Side-chain swaps in a minibinder against an HTH marR-type protein

The target is an HTH marR-type domain-containing protein from Streptomyces.

Target sequence: MVTTIRNAGRWPPDRPKGDFVDEPHTSDSLPAAGDPWRDTGRLWERVVPLFSTVESRLDRVLLHRHGIGLASLMALGAVTRSHPEPATVGSVARHLGVNASSASRLLAQLEQSGWVNRSSAPCDRRISRLRATEAGRGVWDRASRTLDHELRTAFHVLAFHEKYAHIVARLCRTGGTGPCDGPSSP

Starting binder sequence: SIFEVFSRLLSKSGKKYSRRERFLLFMIAYLEEKIKEYSSKLTKEEIKELREFLEEAQERIEKAKSDEDLVDIFRDLLEPMEFIERIARR

Computed backbone of the complex, before any changes:
Amino acid sequence: MVTTIRNAGRWPPDRPKGDFVDEPHTSDSLPAAGDPWRDTGRLWERVVPLFSTVESRLDRVLLHRHGIGLASLMALGAVTRSHPEPATVGSVARHLGVNASSASRLLAQLEQSGWVNRSSAPCDRRISRLRATEAGRGVWDRASRTLDHELRTAFHVLAFHEKYAHIVARLCRTGGTGPCDGPSSP
Amino acid sequence: SIFEVFSRLLSKSGKKYSRRERFLLFMIAYLEEKIKEYSSKLTKEEIKELREFLEEAQERIEKAKSDEDLVDIFRDLLEPMEFIERIARR
Repeated sequence: MVTTIRNAGRWPPDRPKGDFVDEPHTSDSLPAAGDPWRDTGRLWERVVPLFSTVESRLDRVLLHRHGIGLASLMALGAVTRSHPEPATVGSVARHLGVNASSASRLLAQLEQSGWVNRSSAPCDRRISRLRATEAGRGVWDRASRTLDHELRTAFHVLAFHEKYAHIVARLCRTGGTGPCDGPSSP
Repeated sequence: SIFEVFSRLLSKSGKKYSRRERFLLFMIAYLEEKIKEYSSKLTKEEIKELREFLEEAQERIEKAKSDEDLVDIFRDLLEPMEFIERIARR
């Protein structure tokens, strides 16, 4: 299947040896005129900053609608995903890629808000065990849906897909106010 | 949900990701959700191949040493993006 000629739009694409993407961005072969891949570096430089804007918007929306910041929501998610096992400060810190003191602060805020419960481990009272409360699971569910909606909307605005790139390019060349203005304006 | 997948990918290795790496993980999360959403329009082999492609992309993000490595991953991720969009129109 993978090596068959012309999959008729199936996955994976037909990839005869040497015809796939000749090279990513090396100089041993220049892209052909009209090749949508030749502007990949330019697209990359445009979309990464737009994504950063999206990330900032997500935090504001979460705080306004749900009273929870993005970092706290990620910590709540780590606790929720640990079920049926309780989470620990260490496991949350590892999952978030932050140090233990940062994870501890986030978890304390979640506990203060009533979204996680804390208890001591039977084998070592220094080990805190954390579980999401019913309220915490509710916040997780609602906030996750809000974020899912915002991420889906933002992704369509980023316009790096071939279809959207064509539309964006046309609007930018005619002086339109479309995606060139819209995506950068949270 | 896209956010559930994205959050899971961000937490998988315990590594703190750069802005560029997070964007690529977001693309992967989007694609994983789209594969699930359009599963009735895909064969089991296509789903398997797409998921393997995305898993490999995740591994490449972990091993990336430069922005050029990340741009290469971005370029490669555009292929399943286009495929999924074509499936959506069927």

All structures here are models, and every effect on binding is predicted from them rather than measured.

The first candidate makes four swaps in the binder: Phe23 to Tyr, Tyr30 to Phe, Glu68 to His and Arg75 to Lys. It ranks lower than the starting design, which remains the reference. Tyr23 keeps the contacts with target Trp44, Val47 and Phe51 and adds Leu158, but its hydroxyl may be costly to bury among nonpolar groups. Binder Glu37 also loses its salt bridge to target Arg152. No single swap can be blamed.

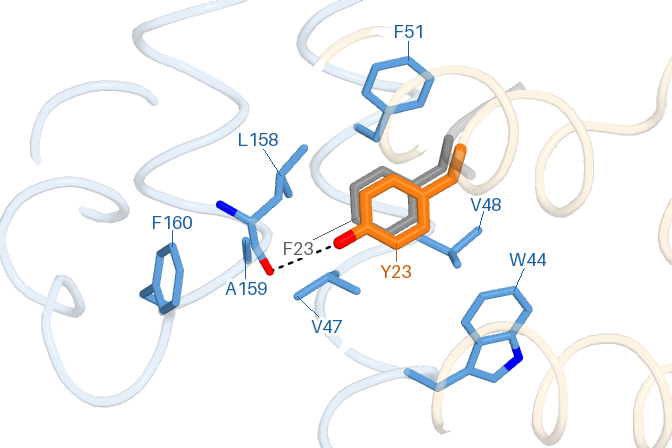
Phe23 to Tyr, with the old side chain in gray, the new one in orange, and target residues including Trp44, Val47, Phe51 and Leu158 in blue. These views use one predicted model apiece and draw its polar contacts as dashes; only those that persist from model to model count as bonds in the text.

Swapping binder Phe74 to Tyr gives a predicted loss. The ring still lies against target Leu43, Trp44 and Val47 and now reaches Thr40. Its hydroxyl gains no hydrogen bond to the target, so it probably sheds water without compensation.

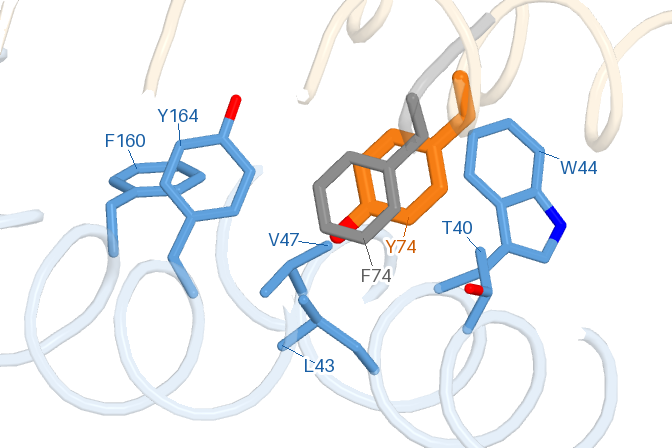
Phe74 to Tyr beside target Thr40, Leu43, Trp44 and Val47.

With binder Phe26 to Tyr, the modelled interaction gets stronger, and this candidate becomes the reference. The ring retains its packing against target Phe51, Leu151 and Phe155 and adds a hydrogen bond to Glu55. Tyrosine seems to suit a spot where a hydrophobic surface borders a carboxylate able to accept that bond.

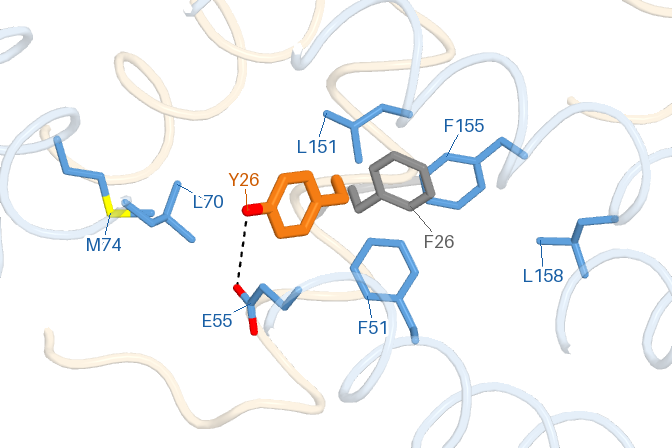
Phe26 to Tyr among target Phe51, Glu55, Leu151 and Phe155.

The next candidate combines Leu24 to Tyr, Met27 to Val, Glu46 to Lys and Glu82 to Met. Computed binding goes down sharply, and the binder cannot be placed reliably. In the reference, Leu24 touches target Trp44, Met27 touches target Phe155 and Leu158, and Glu46 pairs with target Arg10. Disturbed packing and charge repulsion are both plausible, but there are no dependable new contacts to examine.

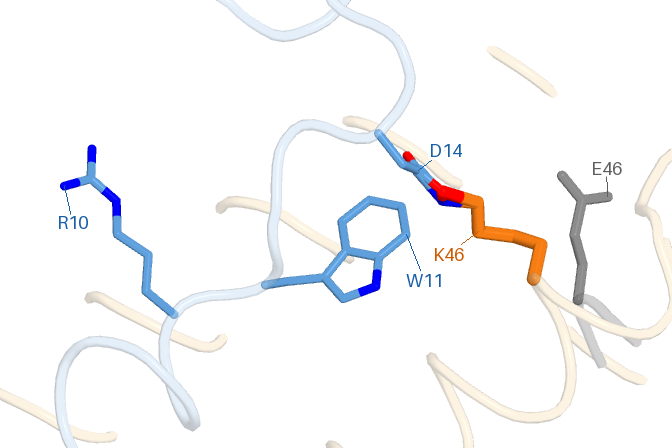
Glu46 to Lys near target Arg10, Trp11 and Asp14.

Changing binder Arg20 to Gly leaves the ranking about the same, and the swap is not kept. Arginine rests against target Trp44, whereas glycine only grazes Trp44 and Val48. This side chain apparently contributes little on balance.

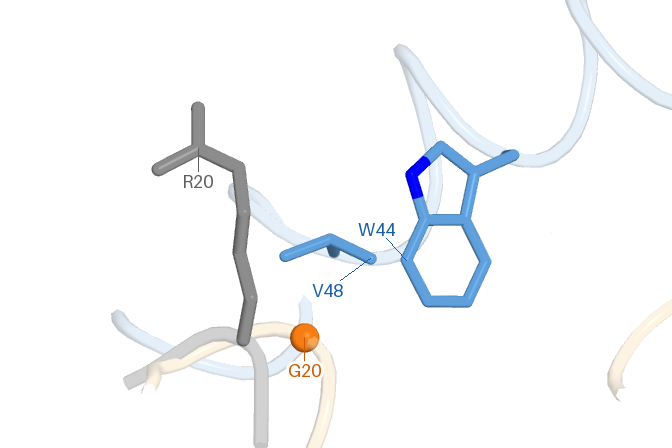
Arg20 to Gly beside target Trp44 and Val48.

Together, Ile2 to Thr, Arg19 to Thr, Leu24 to Ile and Glu85 to Gln bring a large predicted loss. Thr2 adds a hydrogen bond to target Asp148 but gives up isoleucine's packing against Asp148, Leu151 and Arg152. Thr19 lacks arginine's hydrogen bond to target Ser52. The binder shifts, and its Tyr26 no longer bonds to target Glu55. Lost hydrophobic contact at position 2 is one possible cause among several.

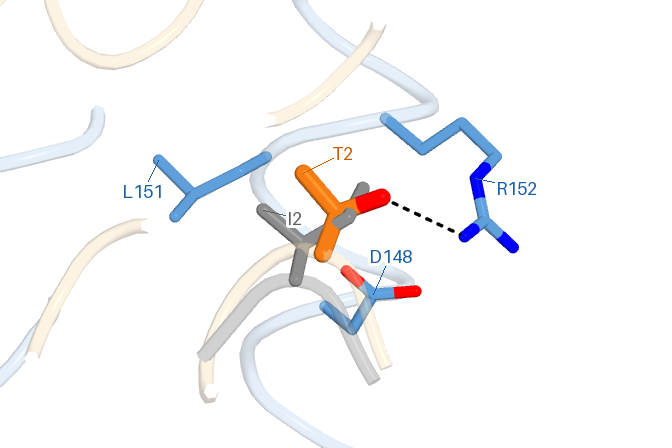
Ile2 to Thr with target Asp148, Leu151 and Arg152.

A candidate carrying Ile2 to Val, Phe6 to Leu, Asp67 to Tyr and Leu70 to Phe is predicted to bind much more weakly. Val2 keeps only target Leu151 as a partner, and Leu6 scarcely reaches target Met74, where phenylalanine sat. Tyr67 trades a hydrogen bond to target Trp44 for one to Glu45. The smaller side chains may loosen the binder's first helix, although their effect is not isolated.

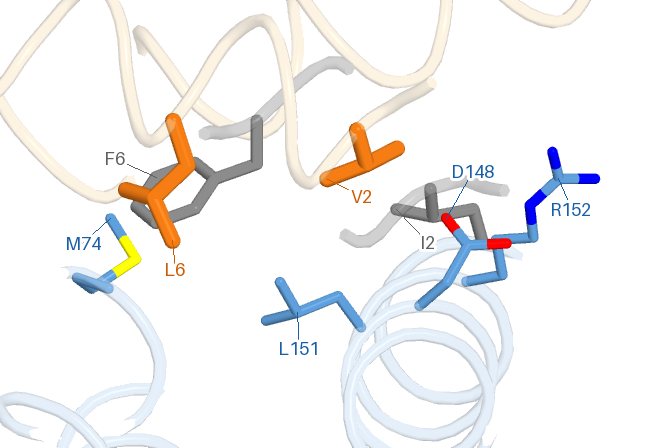
Ile2 to Val and Phe6 to Leu near target Met74, Asp148, Leu151 and Arg152.

Phe74 to Tyr comes up again, now in the binder containing Tyr26, and it ranks lower. The tyrosine adds target Thr40 and Val47 to its contacts with Leu43 and Trp44, still without a hydrogen bond. Agreement across both backgrounds suggests that this patch prefers a ring with no polar tip.

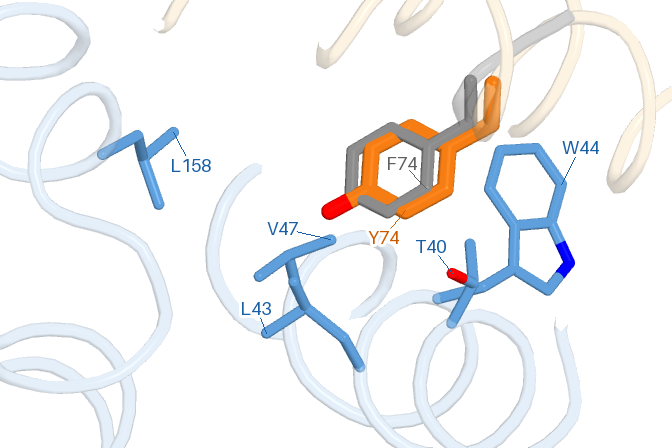
Phe74 to Tyr with target Thr40, Leu43, Trp44, Val47 and Leu158.

On swapping binder Tyr26 to Val, the modelled interaction gets far weaker. Valine still touches target Phe51 and Phe155 but loses Leu151 and the hydrogen bond to Glu55. A short, branched side chain probably cannot fill the space spanned by an aromatic ring.

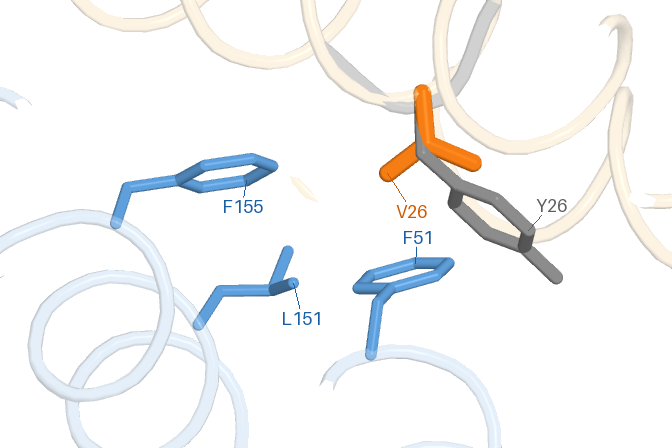
Tyr26 to Val near target Phe51, Leu151 and Phe155, with the old binder laid onto the new pose.

Binder Glu37 to Arg sends computed binding down. A salt bridge with target Arg152 gives way to two positive charges close together. Replacing attraction with repulsion is the likely explanation.

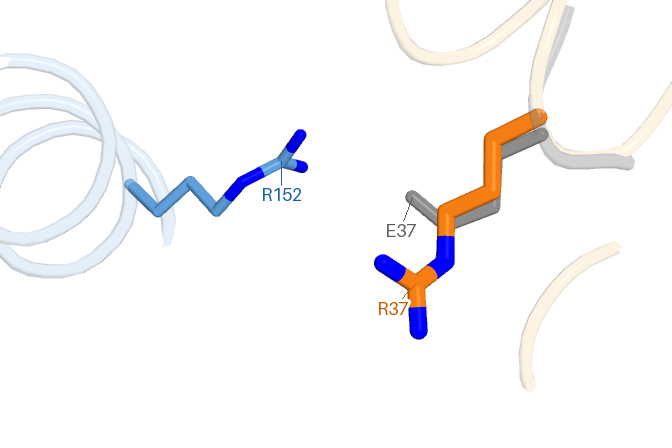
Glu37 to Arg opposite target Arg152.

The combination of Ile2 to Arg, Arg19 to Phe, Phe23 to Pro and Glu49 to Gly ranks far lower. No trustworthy bound arrangement emerges, so any explanation rests on the old contacts. Proline removes a ring that lay against target Trp44, Val47, Val48, Phe51 and Phe155, and it may distort the binder's second helix. Arginine at position 2 would also put a charge where isoleucine met target Leu151.

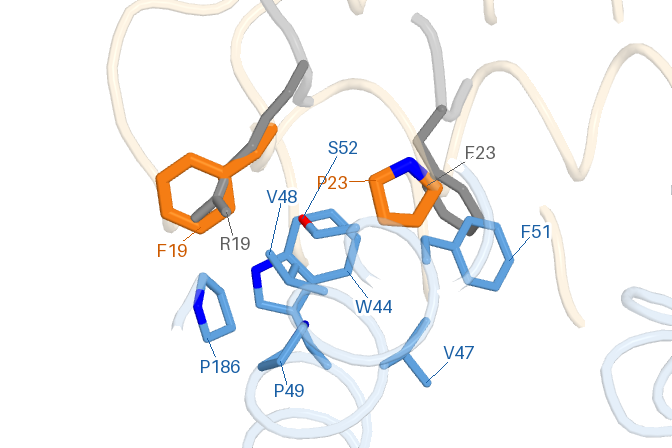
Phe23 to Pro and Arg19 to Phe near target Trp44, Val47, Val48, Phe51 and Ser52.

The combination of Phe3 to Val, Ser7 to Leu, Glu68 to Gln and Val71 to Ile is predicted to bind more tightly, and all four swaps pass into the reference. Ser7 had hydrogen bonded to target Arg81. Leu7 instead lies against target Met74, Gly77 and Trp140, with a backbone hydrogen bond to His95. Ile71 extends its contacts from target Trp44 to Thr40 and Gly41. Val3 retains target Met74, Trp140 and Leu147 while losing target Leu70 and Leu73, and binder position 68 has no lasting contact before or after. Added nonpolar packing at positions 7 and 71 could explain the gain, but the credit belongs to the set.

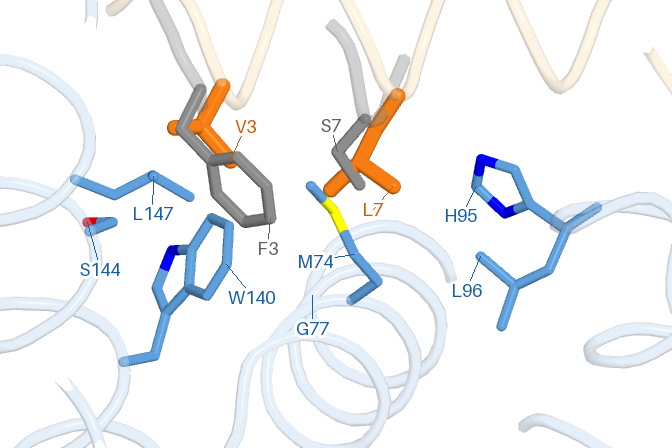
Phe3 to Val and Ser7 to Leu among target Met74, Gly77, His95, Trp140 and Leu147.

Swapping binder Pro80 to Ala makes little predicted difference, and proline stays. Either residue rests against target Trp11, so that contact does not seem to require the proline ring.

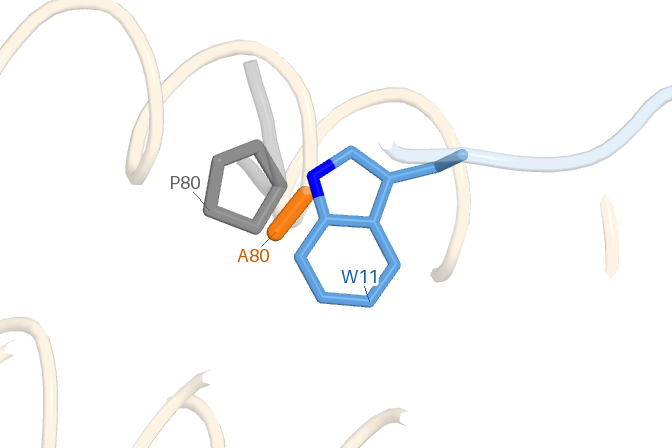
Pro80 to Ala beside target Trp11.

With Ile2 to His, Phe23 to Ile, Glu49 to Gln and Glu85 to Val, the predicted loss is large. The binder's placement becomes uncertain, leaving the new contacts unknown. In the reference, Ile2 lies against target Asp148, Leu151 and Arg152, and Phe23 sits among target Trp44, Val47, Phe51 and Phe155. Disturbing both sites may be responsible, though neither is tested alone.

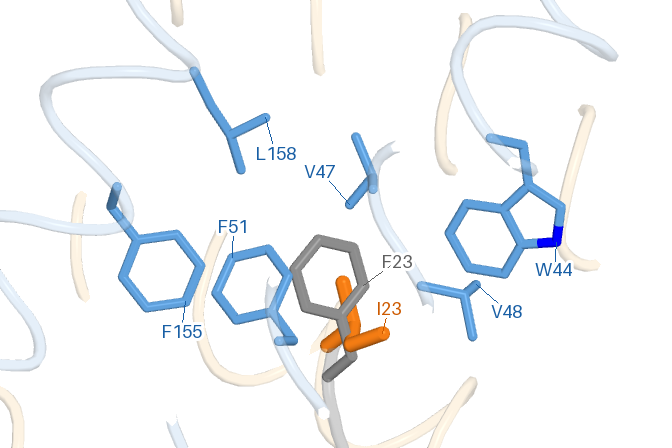
Phe23 to Ile among target Trp44, Val47, Phe51 and Phe155.

A candidate with Arg8 to Glu, Asp67 to Thr, Pro80 to Val and Glu82 to Asp ranks about level with the reference and is not adopted. Position 8 draws away from target Arg81, position 67 loses its hydrogen bond to target Trp44, and Val80 maintains contact with target Trp11. Asp82 avoids the close approach that glutamate made to the like charge of target Glu162. These effects may be small, or they may cancel.

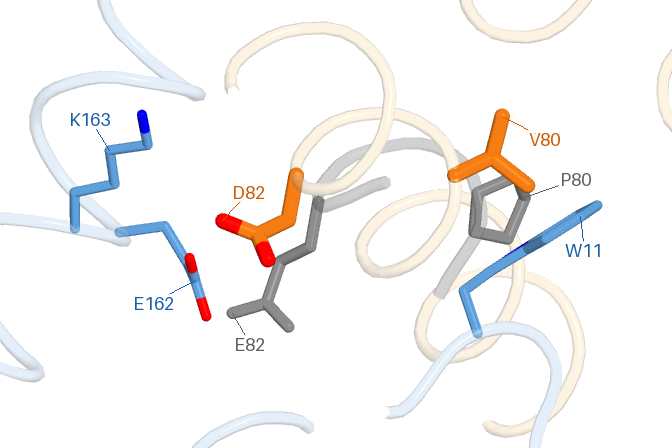
Glu82 to Asp and Pro80 to Val near target Trp11, Glu162 and Lys163.

After Lys16 to Gln, in a binder loop, computed binding holds roughly steady and the reference is unchanged. Both side chains touch target Gly97, a contact that appears not to need a positive charge.

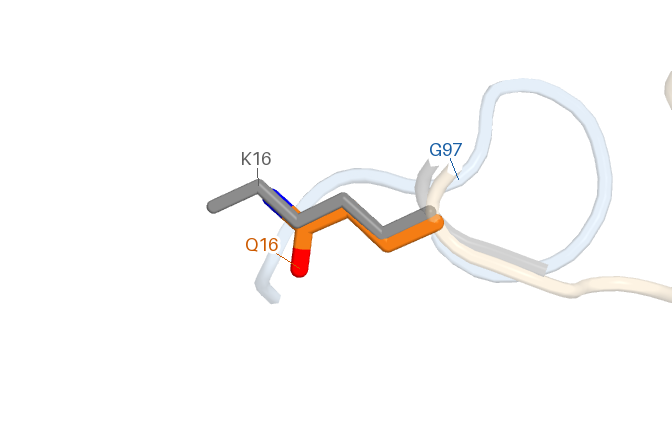
Lys16 to Gln beside target Gly97.

Swapping Leu7 to Gln, Leu70 to Met, Glu79 to Tyr and Phe83 to Ile in the binder weakens the modelled interaction. Gln7 keeps leucine's packing partners and hydrogen bonds to the backbone of target Met74, but the bond to target His95 is gone. Tyr79 leaves target Trp11 for Pro13 and Arg15, while Ile83 loses most of phenylalanine's contact with target Gly9, Arg10 and Trp11. The binder also shifts. Poorer coverage of Trp11 or added polarity at position 7 could each contribute.

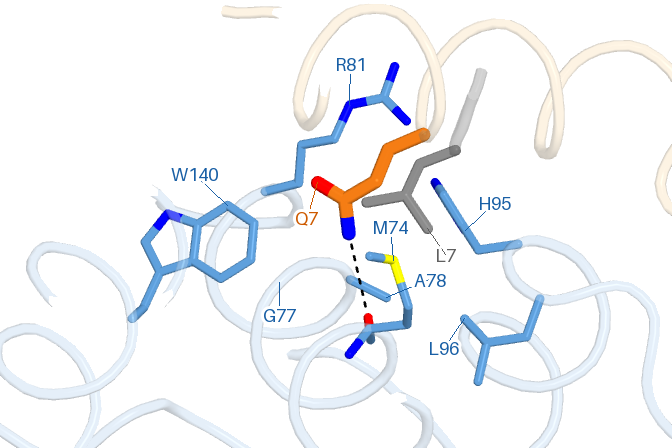
Leu7 to Gln among target Met74, Gly77, His95 and Trp140.

Binder Glu46 to Gln yields no clear predicted gain or loss and is not carried forward. Glutamate's hydrogen bond to the backbone of target Trp11 disappears, and glutamine only brushes that loop. A new salt bridge between binder Glu79 and target Arg15 may compensate.

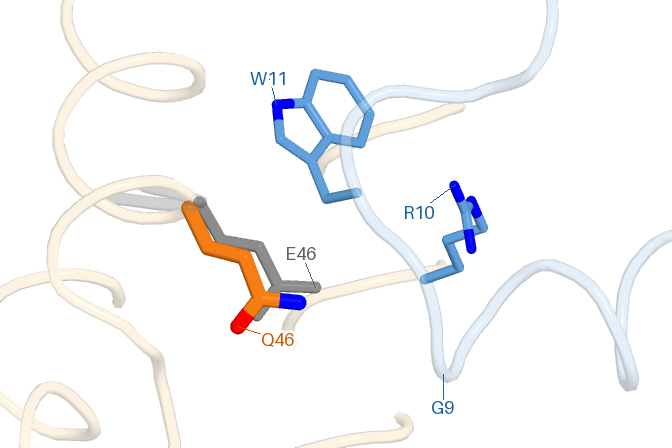
Glu46 to Gln near target Gly9, Arg10 and Trp11.

The best design overall carries Phe3 to Val, Ser7 to Leu, Phe26 to Tyr, Glu68 to Gln and Val71 to Ile. It ranks far higher than the starting binder, and its interface is predicted with confidence.

Final binder sequence: SIVEVFLRLLSKSGKKYSRRERFLLYMIAYLEEKIKEYSSKLTKEEIKELREFLEEAQERIEKAKSDQDLIDIFRDLLEPMEFIERIARR

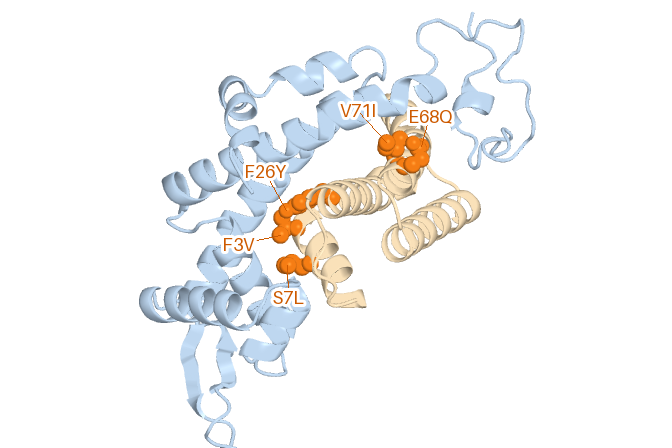
The whole final complex, with the target in pale blue, the binder in pale orange and the side chains that differ from the start as orange spheres.

Against this target, the predictions favor a broad hydrophobic face built around binder positions 23, 26 and 74. Position 26 does best with tyrosine against target Phe51, Leu151 and Phe155. Its hydroxyl can reach target Glu55, although that bond is not a steady feature of the final model. Position 74 prefers phenylalanine to tyrosine beside target Leu43 and Trp44. Position 37 favors an acid over a base opposite target Arg152.

Evidence from grouped swaps is less direct, but it favors keeping binder Phe23 among the target's aromatic rings, Ile2 against target Leu151, and Phe83 over target Trp11. It also supports binder Val3 and Leu7 near target Met74 and Trp140, together with Ile71 near target Trp44. Binder positions 16, 20, 46 and 80 tolerate the swaps tried. The predictions argue against shrinking position 26, replacing Ile2 or Phe23, placing a positive charge at position 37, and burying a hydroxyl where the target offers it no partner.